The target was a DUF2093 domain-containing protein from Pseudomonadota.

Its sequence was: MNKHDPGGPEAKVHYGDNEITILRQGTHVRCAVTGEPITLDALRYWSVDLQEAYRGPAEATARWKQTHAEKKS

The starting minibinder was: SEELLREIKNTVEMVDDLLKIAPKAYKKFLAKFRQLAITFSDLYKAEGESSEDVRELRRKYEEDKEEAERLKEKLARQ

Here is the predicted structure of the unmutated complex.
Amino acid sequence: MNKHDPGGPEAKVHYGDNEITILRQGTHVRCAVTGEPITLDALRYWSVDLQEAYRGPAEATARWKQTHAEKKS
Amino acid sequence: SEELLREIKNTVEMVDDLLKIAPKAYKKFLAKFRQLAITFSDLYKAEGESSEDVRELRRKYEEDKEEAERLKEKLARQ
């Protein structure tokens, strides 16, 4: 929590179908795939089922593959 | 290609219209499909058509698009 962080505490967020809800104020969440911070205004990708956020489409896709790769052949 | 990106944009608009009228049972499917379409569009812009991830998302997108179109046709009869 030093000068290397995005400048504040991590938010606690509920990820809805079309929107997010701030449960505890903060400046960012962290990407579930990379661990990198995502400012709340840059948050675009998340999973409702897993309740997690992603920094970009590549990370969202990687997580999607993990959860859907076990779908039957 | 610019044509594919425009098609995806049109599909998201169709899904938004369907979300206004669809029965509750379809809303989770439509919301998840909408998110997939946006992710697919953005990944395609970033990685291009030759990306394996893009091809996998495209397969699922096409499956869900067909299902959404069947839903649209079904609701149009009502």

Every structure and binding outcome described here came from a computational prediction, not from a measurement.

Against the target, the first variant, p.Asp53Gln, was predicted to perform far worse than the starting design. Asp53, on the binder's third helix, had rested against target Thr61 and Lys65 and formed a salt bridge with that lysine. With glutamine, the binder could not be placed reliably, perhaps because a neutral amide could not replace the negative charge.

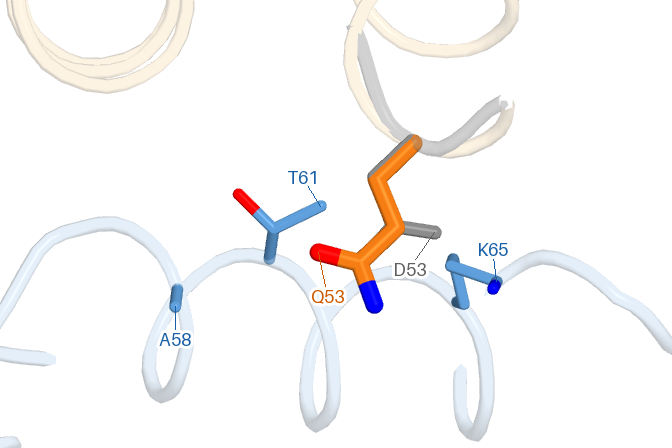
The p.Asp53Gln variant is laid onto the earlier pose, with the old side chain gray, the new one orange, and target Ala58, Thr61 and Lys65 blue. Throughout, dashed lines are the polar contacts of just the one model drawn; some don't hold up in repeat predictions, and the text doesn't count them.

With p.Ile38Asp, the modelled binder underperformed the starting design. Ile38, on the binder's second helix, had only grazed target Arg44. An acid near an arginine might sound attractive, yet no dependable binding arrangement emerged, and so faint an original contact did little to explain the loss.

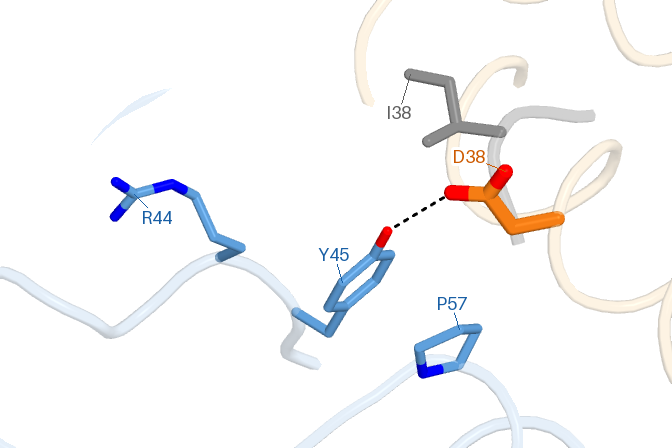
The p.Ile38Asp mutation is shown beside target Arg44, Tyr45 and Pro57.

The prediction for p.Asp42Tyr marked it as affinity-reducing. On the binder's second helix, Asp42 had made a salt bridge to target Arg44 and a hydrogen bond to target Tyr45, while lying against Tyr45 and Pro57. The variant's placement was uncertain, but a large neutral ring presumably made a poor substitute for a compact acid beside this target loop.

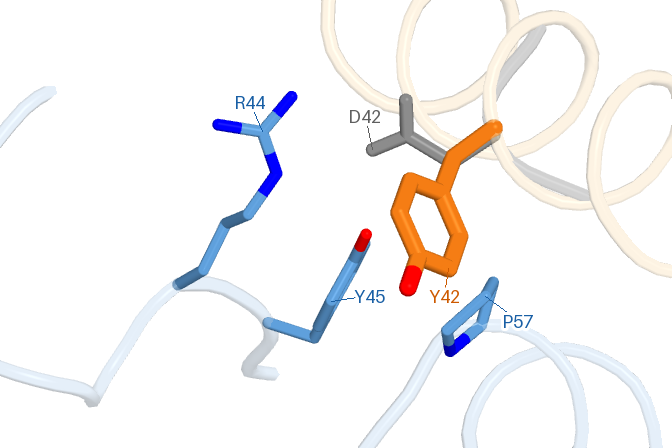
The p.Asp42Tyr variant is overlaid on the earlier pose near target Arg44, Tyr45 and Pro57.

Modelling p.Leu57Asn suggested much poorer binding. From the binder's third helix, Leu57 had nestled against Thr61 and Trp64 on a helical stretch of the target. Asparagine gave no trustworthy complex, probably because its short, polar side chain offered the tryptophan ring little hydrophobic surface.

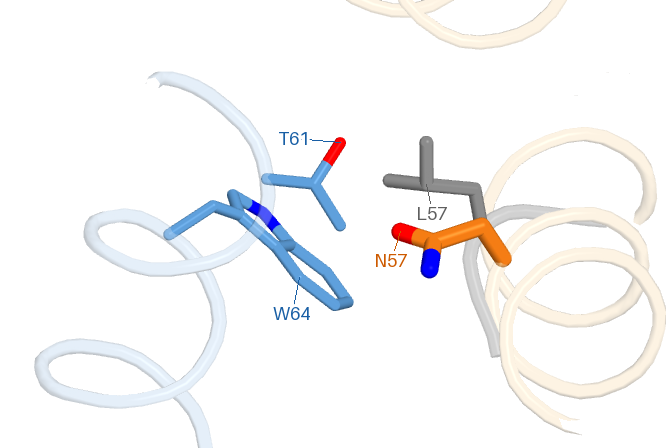
The p.Leu57Asn variant is set on the earlier pose beside target Thr61 and Trp64.

Within the binder, p.Glu47Phe decreased the predicted affinity. Glu47, on the second helix, had scarcely reached target Ala58, and phenylalanine left the binding position unresolved. These contacts offered no clear reason for the decline.

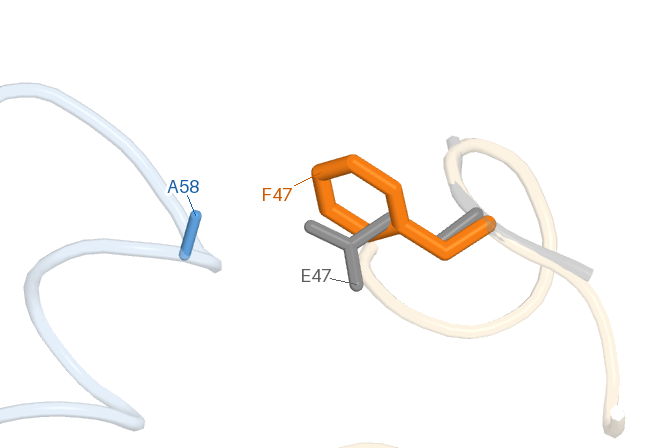
The p.Glu47Phe variant is overlaid on the earlier pose near target Ala58.

The p.Asp42Ile variant was predicted to perform far worse than the starting design. Isoleucine could supply neither the salt bridge to target Arg44 nor the hydrogen bond to target Tyr45, and the binder found no convincing position. Like tyrosine, it removed the charge; its complete lack of a polar side-chain group may have explained the steeper fall.

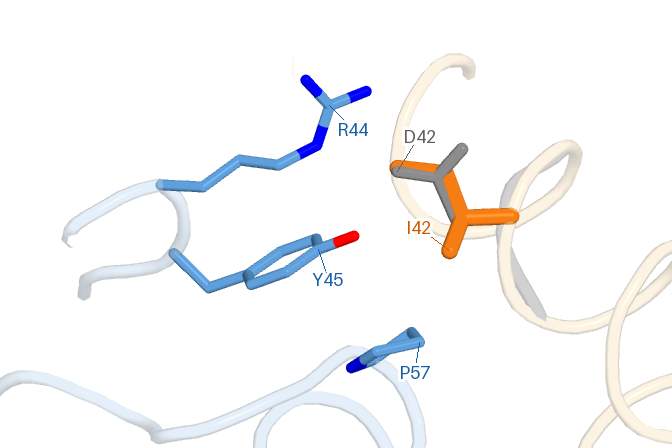
The p.Asp42Ile variant is laid onto the earlier pose with target Arg44, Tyr45 and Pro57.

Carrying p.Asp53Glu, the modelled binder fell far behind the starting design. Here the negative charge that had paired with target Lys65 was retained, and the side chain grew by just one methylene, yet the complex became uncertain. Taken with the glutamine result, this suggested that aspartate's short reach mattered beside target Thr61 and Lys65, and that charge alone was not enough.

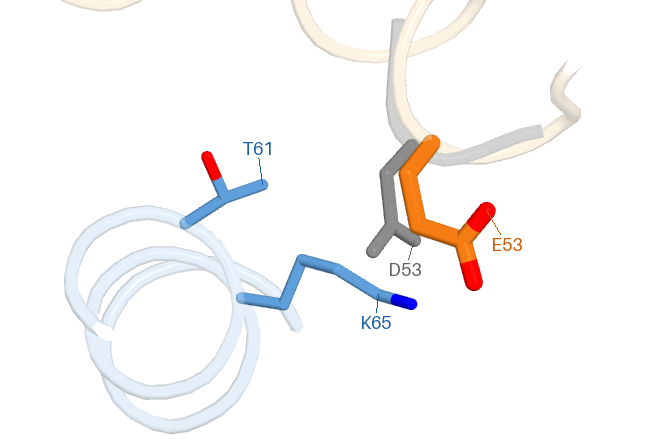
The p.Asp53Glu variant is set on the earlier pose beside target Thr61 and Lys65.

The p.Leu43Val mutation was computed to be strongly affinity-reducing. Leu43, on the binder's second helix, had lain across target Pro57, Ala58 and Thr61. Valine produced no reliable arrangement. Although also hydrophobic, it was shorter and branched closer to the backbone, so it probably fitted that patch less well.

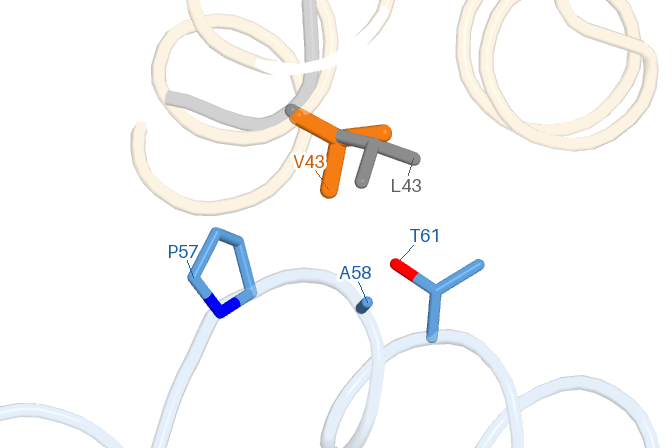
The p.Leu43Val variant is overlaid on the earlier pose with target Pro57, Ala58 and Thr61.

The calculation for p.Leu43Trp pointed to much poorer binding. Leucine's fit against target Pro57, Ala58 and Thr61 gave way to a complex that could not be modelled with confidence. Since a smaller and a larger hydrophobic residue had both fared badly, this spot seemed to select for size and shape.

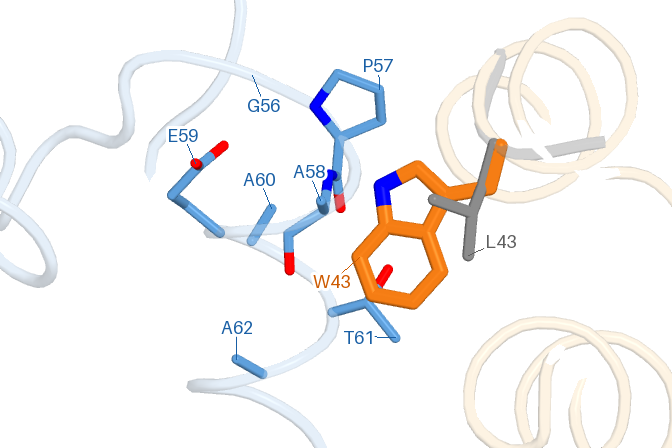
The p.Leu43Trp variant is laid onto the earlier pose along target Gly56 through Ala62.

In the binder's third helix, p.Glu56Lys sharply decreased the expected affinity. Glu56 had formed a salt bridge with target Lys65, the same partner used by binder Asp53. The variant had no well-defined placement, and reversing the charge plausibly turned an attraction into a repulsion.

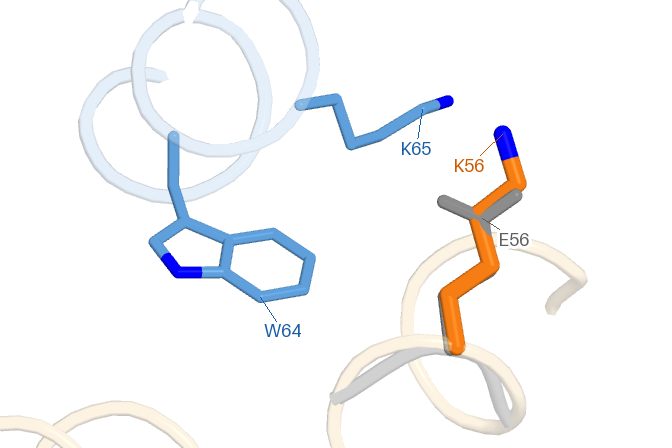
The p.Glu56Lys variant is set on the earlier pose near target Trp64 and Lys65.

Against the target, p.Glu47Tyr was predicted to do worse than the starting design. The binder's glutamate had merely brushed target Ala58, and tyrosine, like phenylalanine, left the docking in doubt. Neither aromatic ring suited this peripheral position, although the contacts did not reveal why.

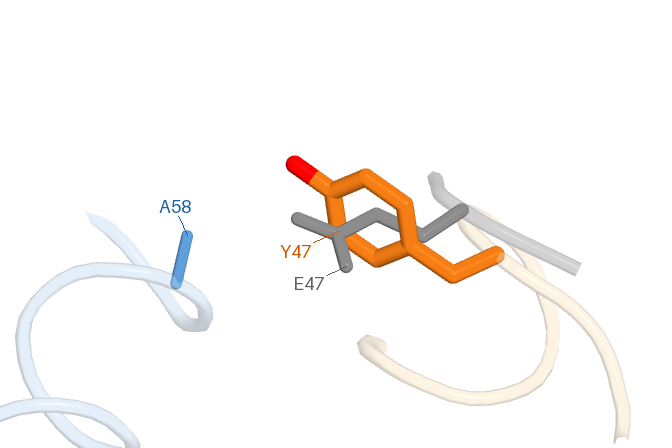
The p.Glu47Tyr mutation is shown with target Ala58.

With p.Leu57Tyr, the binder underperformed the starting design in the prediction. Leucine had packed against target Thr61 and Trp64, whereas tyrosine yielded no dependable complex. The loss was milder than with asparagine, perhaps because the ring kept some hydrophobic surface while fitting less neatly than leucine.

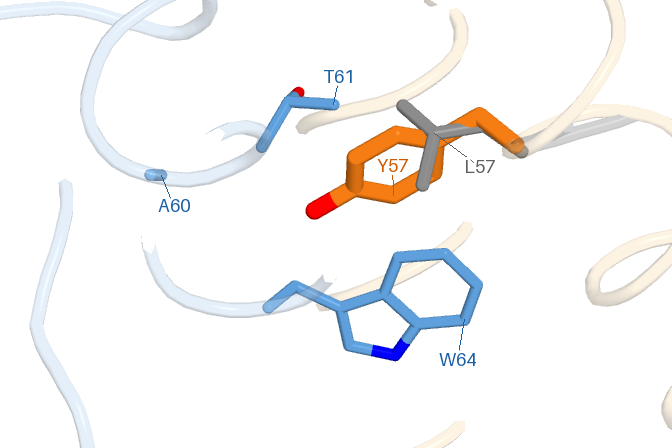
The p.Leu57Tyr variant is overlaid on the earlier pose beside target Ala60, Thr61 and Trp64.

The prediction classed p.Glu56Asn as strongly affinity-reducing. Asparagine could not keep the salt bridge to target Lys65, and the binder's position was again uncertain. Because this mutation added no positive charge, losing the long acidic side chain seemed costly in itself. The starting sequence remained the best design so far.

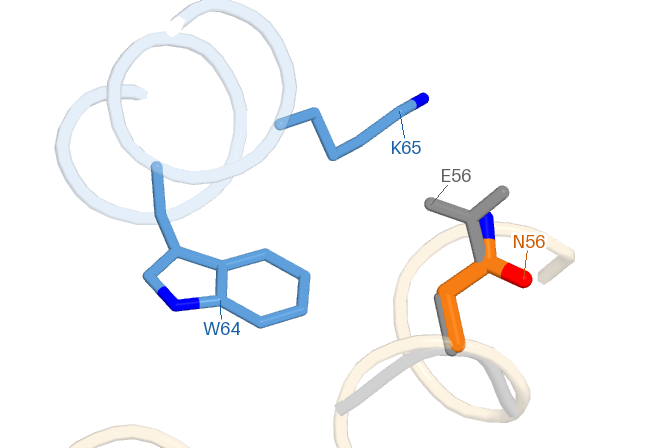
The p.Glu56Asn variant is laid onto the earlier pose with target Trp64 and Lys65.

Modelling p.Lys60Ala suggested better binding to the target. Lys60, on the binder's third helix, had leaned on target Trp64, and alanine kept that contact with only a methyl group. Elsewhere, binder Gln35 gained a hydrogen bond to the backbone of target Trp46. Trimming a long, flexible, charged side chain may have let the two surfaces settle together more comfortably. This mutation was carried forward into the best design so far.

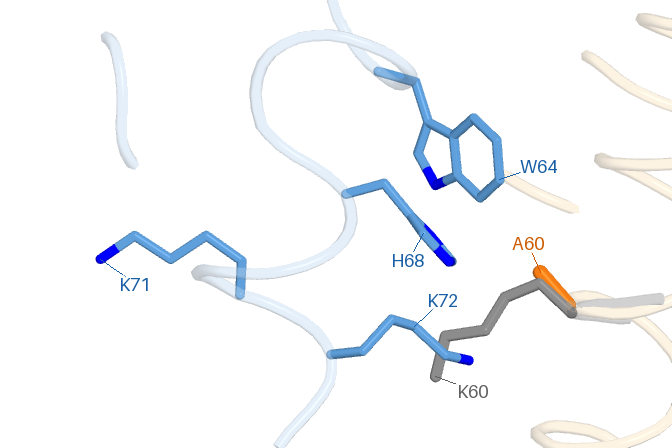
The p.Lys60Ala mutation is shown with target Trp64, His68, Lys71 and Lys72.

Within that updated binder, p.Ala60Trp greatly decreased the predicted affinity. The new tryptophan still touched target Trp64, as alanine had, and also reached target His68, so the added contact brought no overall benefit. With both lysine and tryptophan ranking below alanine, the likeliest reading was that this position preferred a small side chain. Alanine stayed.

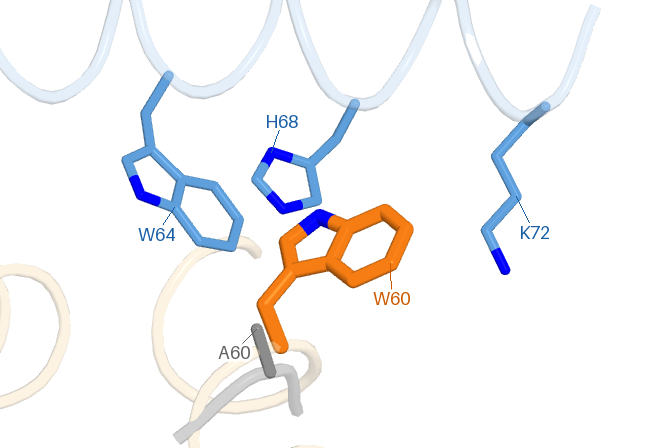
The p.Ala60Trp mutation is shown beside target Trp64, His68 and Lys72.

Against the target, the p.Thr39Ile variant was predicted to perform far better than the best design so far. Thr39, on the binder's second helix, had rested on target Pro57; isoleucine lay against target Ala60 and Thr61 instead. Exchanging a hydroxyl for a larger hydrocarbon group probably suited the methyl groups on this face of the target helix.

Contacts also appeared at a separate target loop. Binder Asp16 hydrogen-bonded to target Asn18, binder Leu19 met target Asp17, and binder Arg34 packed against target Asn18. The benefit may therefore have involved the seating of the whole binder. The best design so far now carried p.Thr39Ile/p.Lys60Ala.

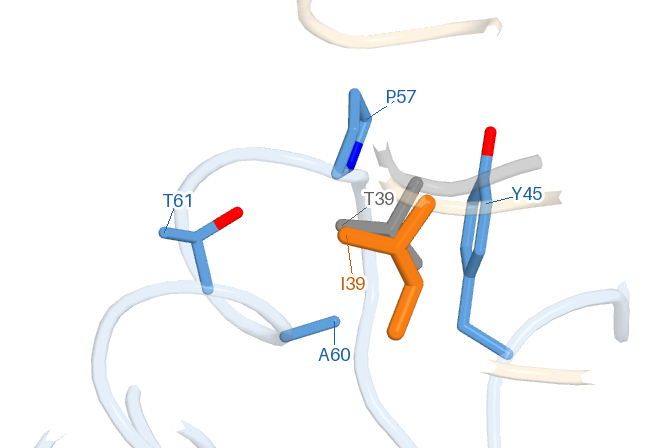
The p.Thr39Ile mutation is shown among target Tyr45, Pro57, Ala60 and Thr61.

With p.Arg34Lys, the modelled binder underperformed that double mutant by a wide margin. Arginine, on the second helix, had lain against target Asn18, which lysine only skimmed. Binder Ile39 picked up a contact with target Tyr45, but binder Asp16 lost its hydrogen bond to Asn18, and binder Leu19 and Gln35 lost their packing against target Asp17 and Tyr45, respectively. Since the charge was unchanged, arginine's broad, flat guanidinium group may have been what supported the contacts around Asn18. Arginine was retained.

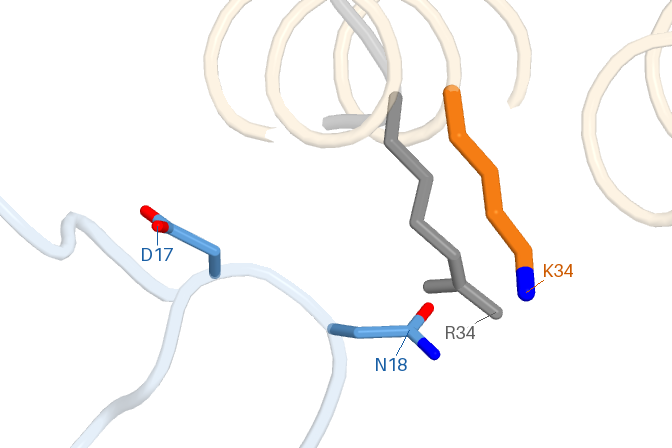
The p.Arg34Lys mutation is shown next to target Asp17 and Asn18.

The p.Leu36Trp mutation was computed to be strongly affinity-reducing. Leu36, on the binder's second helix, had sat against target Trp64. Tryptophan touched both Trp64 and Ala60 of the target, and binder Ile39 added contacts with target Tyr45 and Pro57. However, the binder's first helix gave up the Asp16 hydrogen bond to target Asn18 and the Leu19 packing against target Asp17 and Asn18. The bulky ring may have shifted the binder, gaining local contact at the expense of that loop. Leucine was kept.

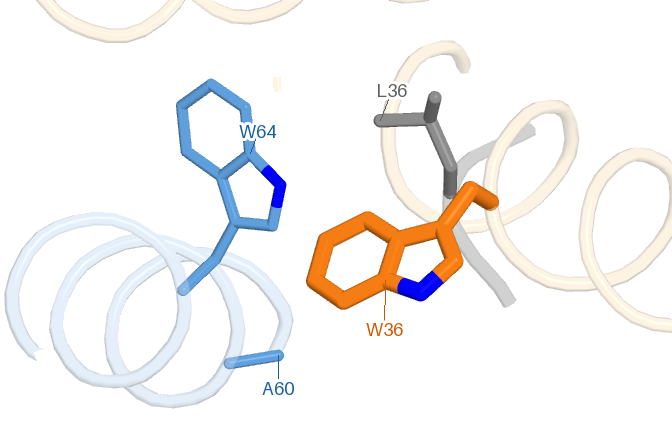
The p.Leu36Trp mutation is shown with target Ala60 and Trp64.

Within the binder, p.Leu57Gln greatly lowered the expected affinity relative to the best design so far. Glutamine preserved leucine's contacts with target Thr61 and Trp64 and added a hydrogen bond to Thr61. Meanwhile, target Asn18 lost its hydrogen bond with binder Asp16 and its packing with binder Leu19, and binder Gln35 no longer rested on target Tyr45. Alongside asparagine and tyrosine, this result suggested that the site favored a medium-sized, fully nonpolar side chain, and that a hydrogen bond did not repay the cost of putting an amide there.

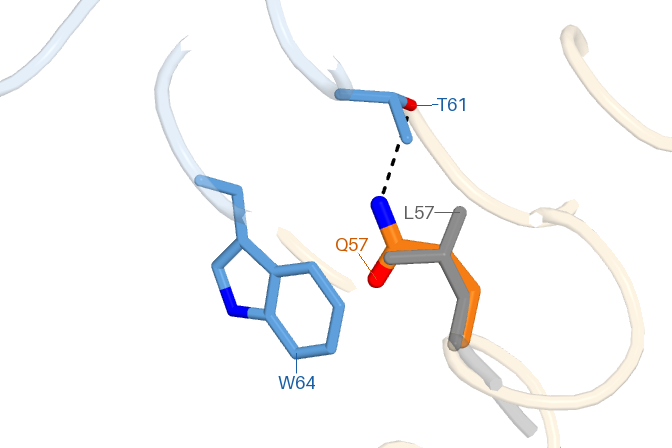
The p.Leu57Gln mutation is shown beside target Thr61 and Trp64.

The best design overall was p.Thr39Ile/p.Lys60Ala, which had a confidently modelled interface and was predicted to bind far better than the starting design.

Its sequence was: SEELLREIKNTVEMVDDLLKIAPKAYKKFLAKFRQLAIIFSDLYKAEGESSEDVRELRRAYEEDKEEAERLKEKLARQ

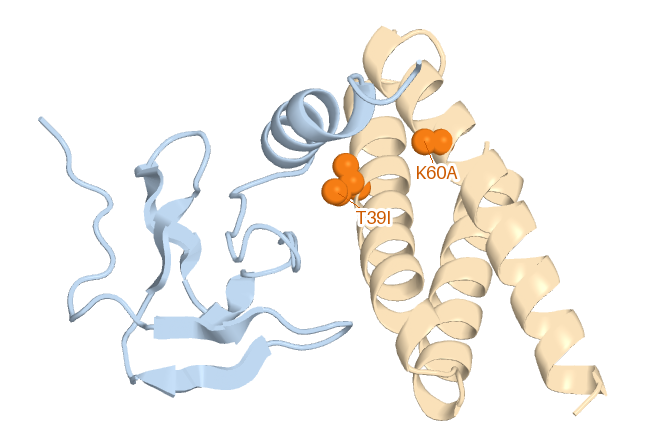
The whole final complex is shown with the target pale blue, the binder pale orange, and the side chains changed by p.Thr39Ile/p.Lys60Ala as orange spheres.

So what did this target want from a binder? Along its helical surface, the predictions favored nonpolar side chains of closely matched size. Binder Ile39 covered target Ala60 and Thr61, binder Leu43 spanned target Pro57, Ala58 and Thr61, and binder Leu36, Leu57 and the small Ala60 gathered around target Trp64.

Around that patch, they favored acids at binder positions 42, 53 and 56. In the final complex, Asp42 hydrogen-bonded to target Tyr45 and Asp53 paired with target Lys65. Glu56 lay against target Trp64; its starting salt bridge and that of Asp42 were no longer seen, so those two preferences rested on variants of the starting design. At the target's loops, the favored design held Asp17 and Asn18 through binder Asp16, Leu19, Ala31 and Arg34. Binder Gln35 hydrogen-bonded to the backbone of target Arg44 and Trp46, binder Ile38 lay against target Arg44 and Tyr45, and binder Lys28 and Lys32 paired with target Asp49. Of these loop-facing binder positions, only 34 and 38 were varied.

In the binder, the predictions argued against aromatic bulk at positions 36, 42, 43, 47, 57 and 60, amides at 57, an acid at 38, and removal of the acids at 42, 53 and 56. Even conservative exchanges, to lysine at 34, valine at 43 or glutamate at 53, were strongly disfavored. What they favored was a snug hydrophobic fit on the target helix that also kept the binder in touch with the target's Asp17 and Asn18 loop.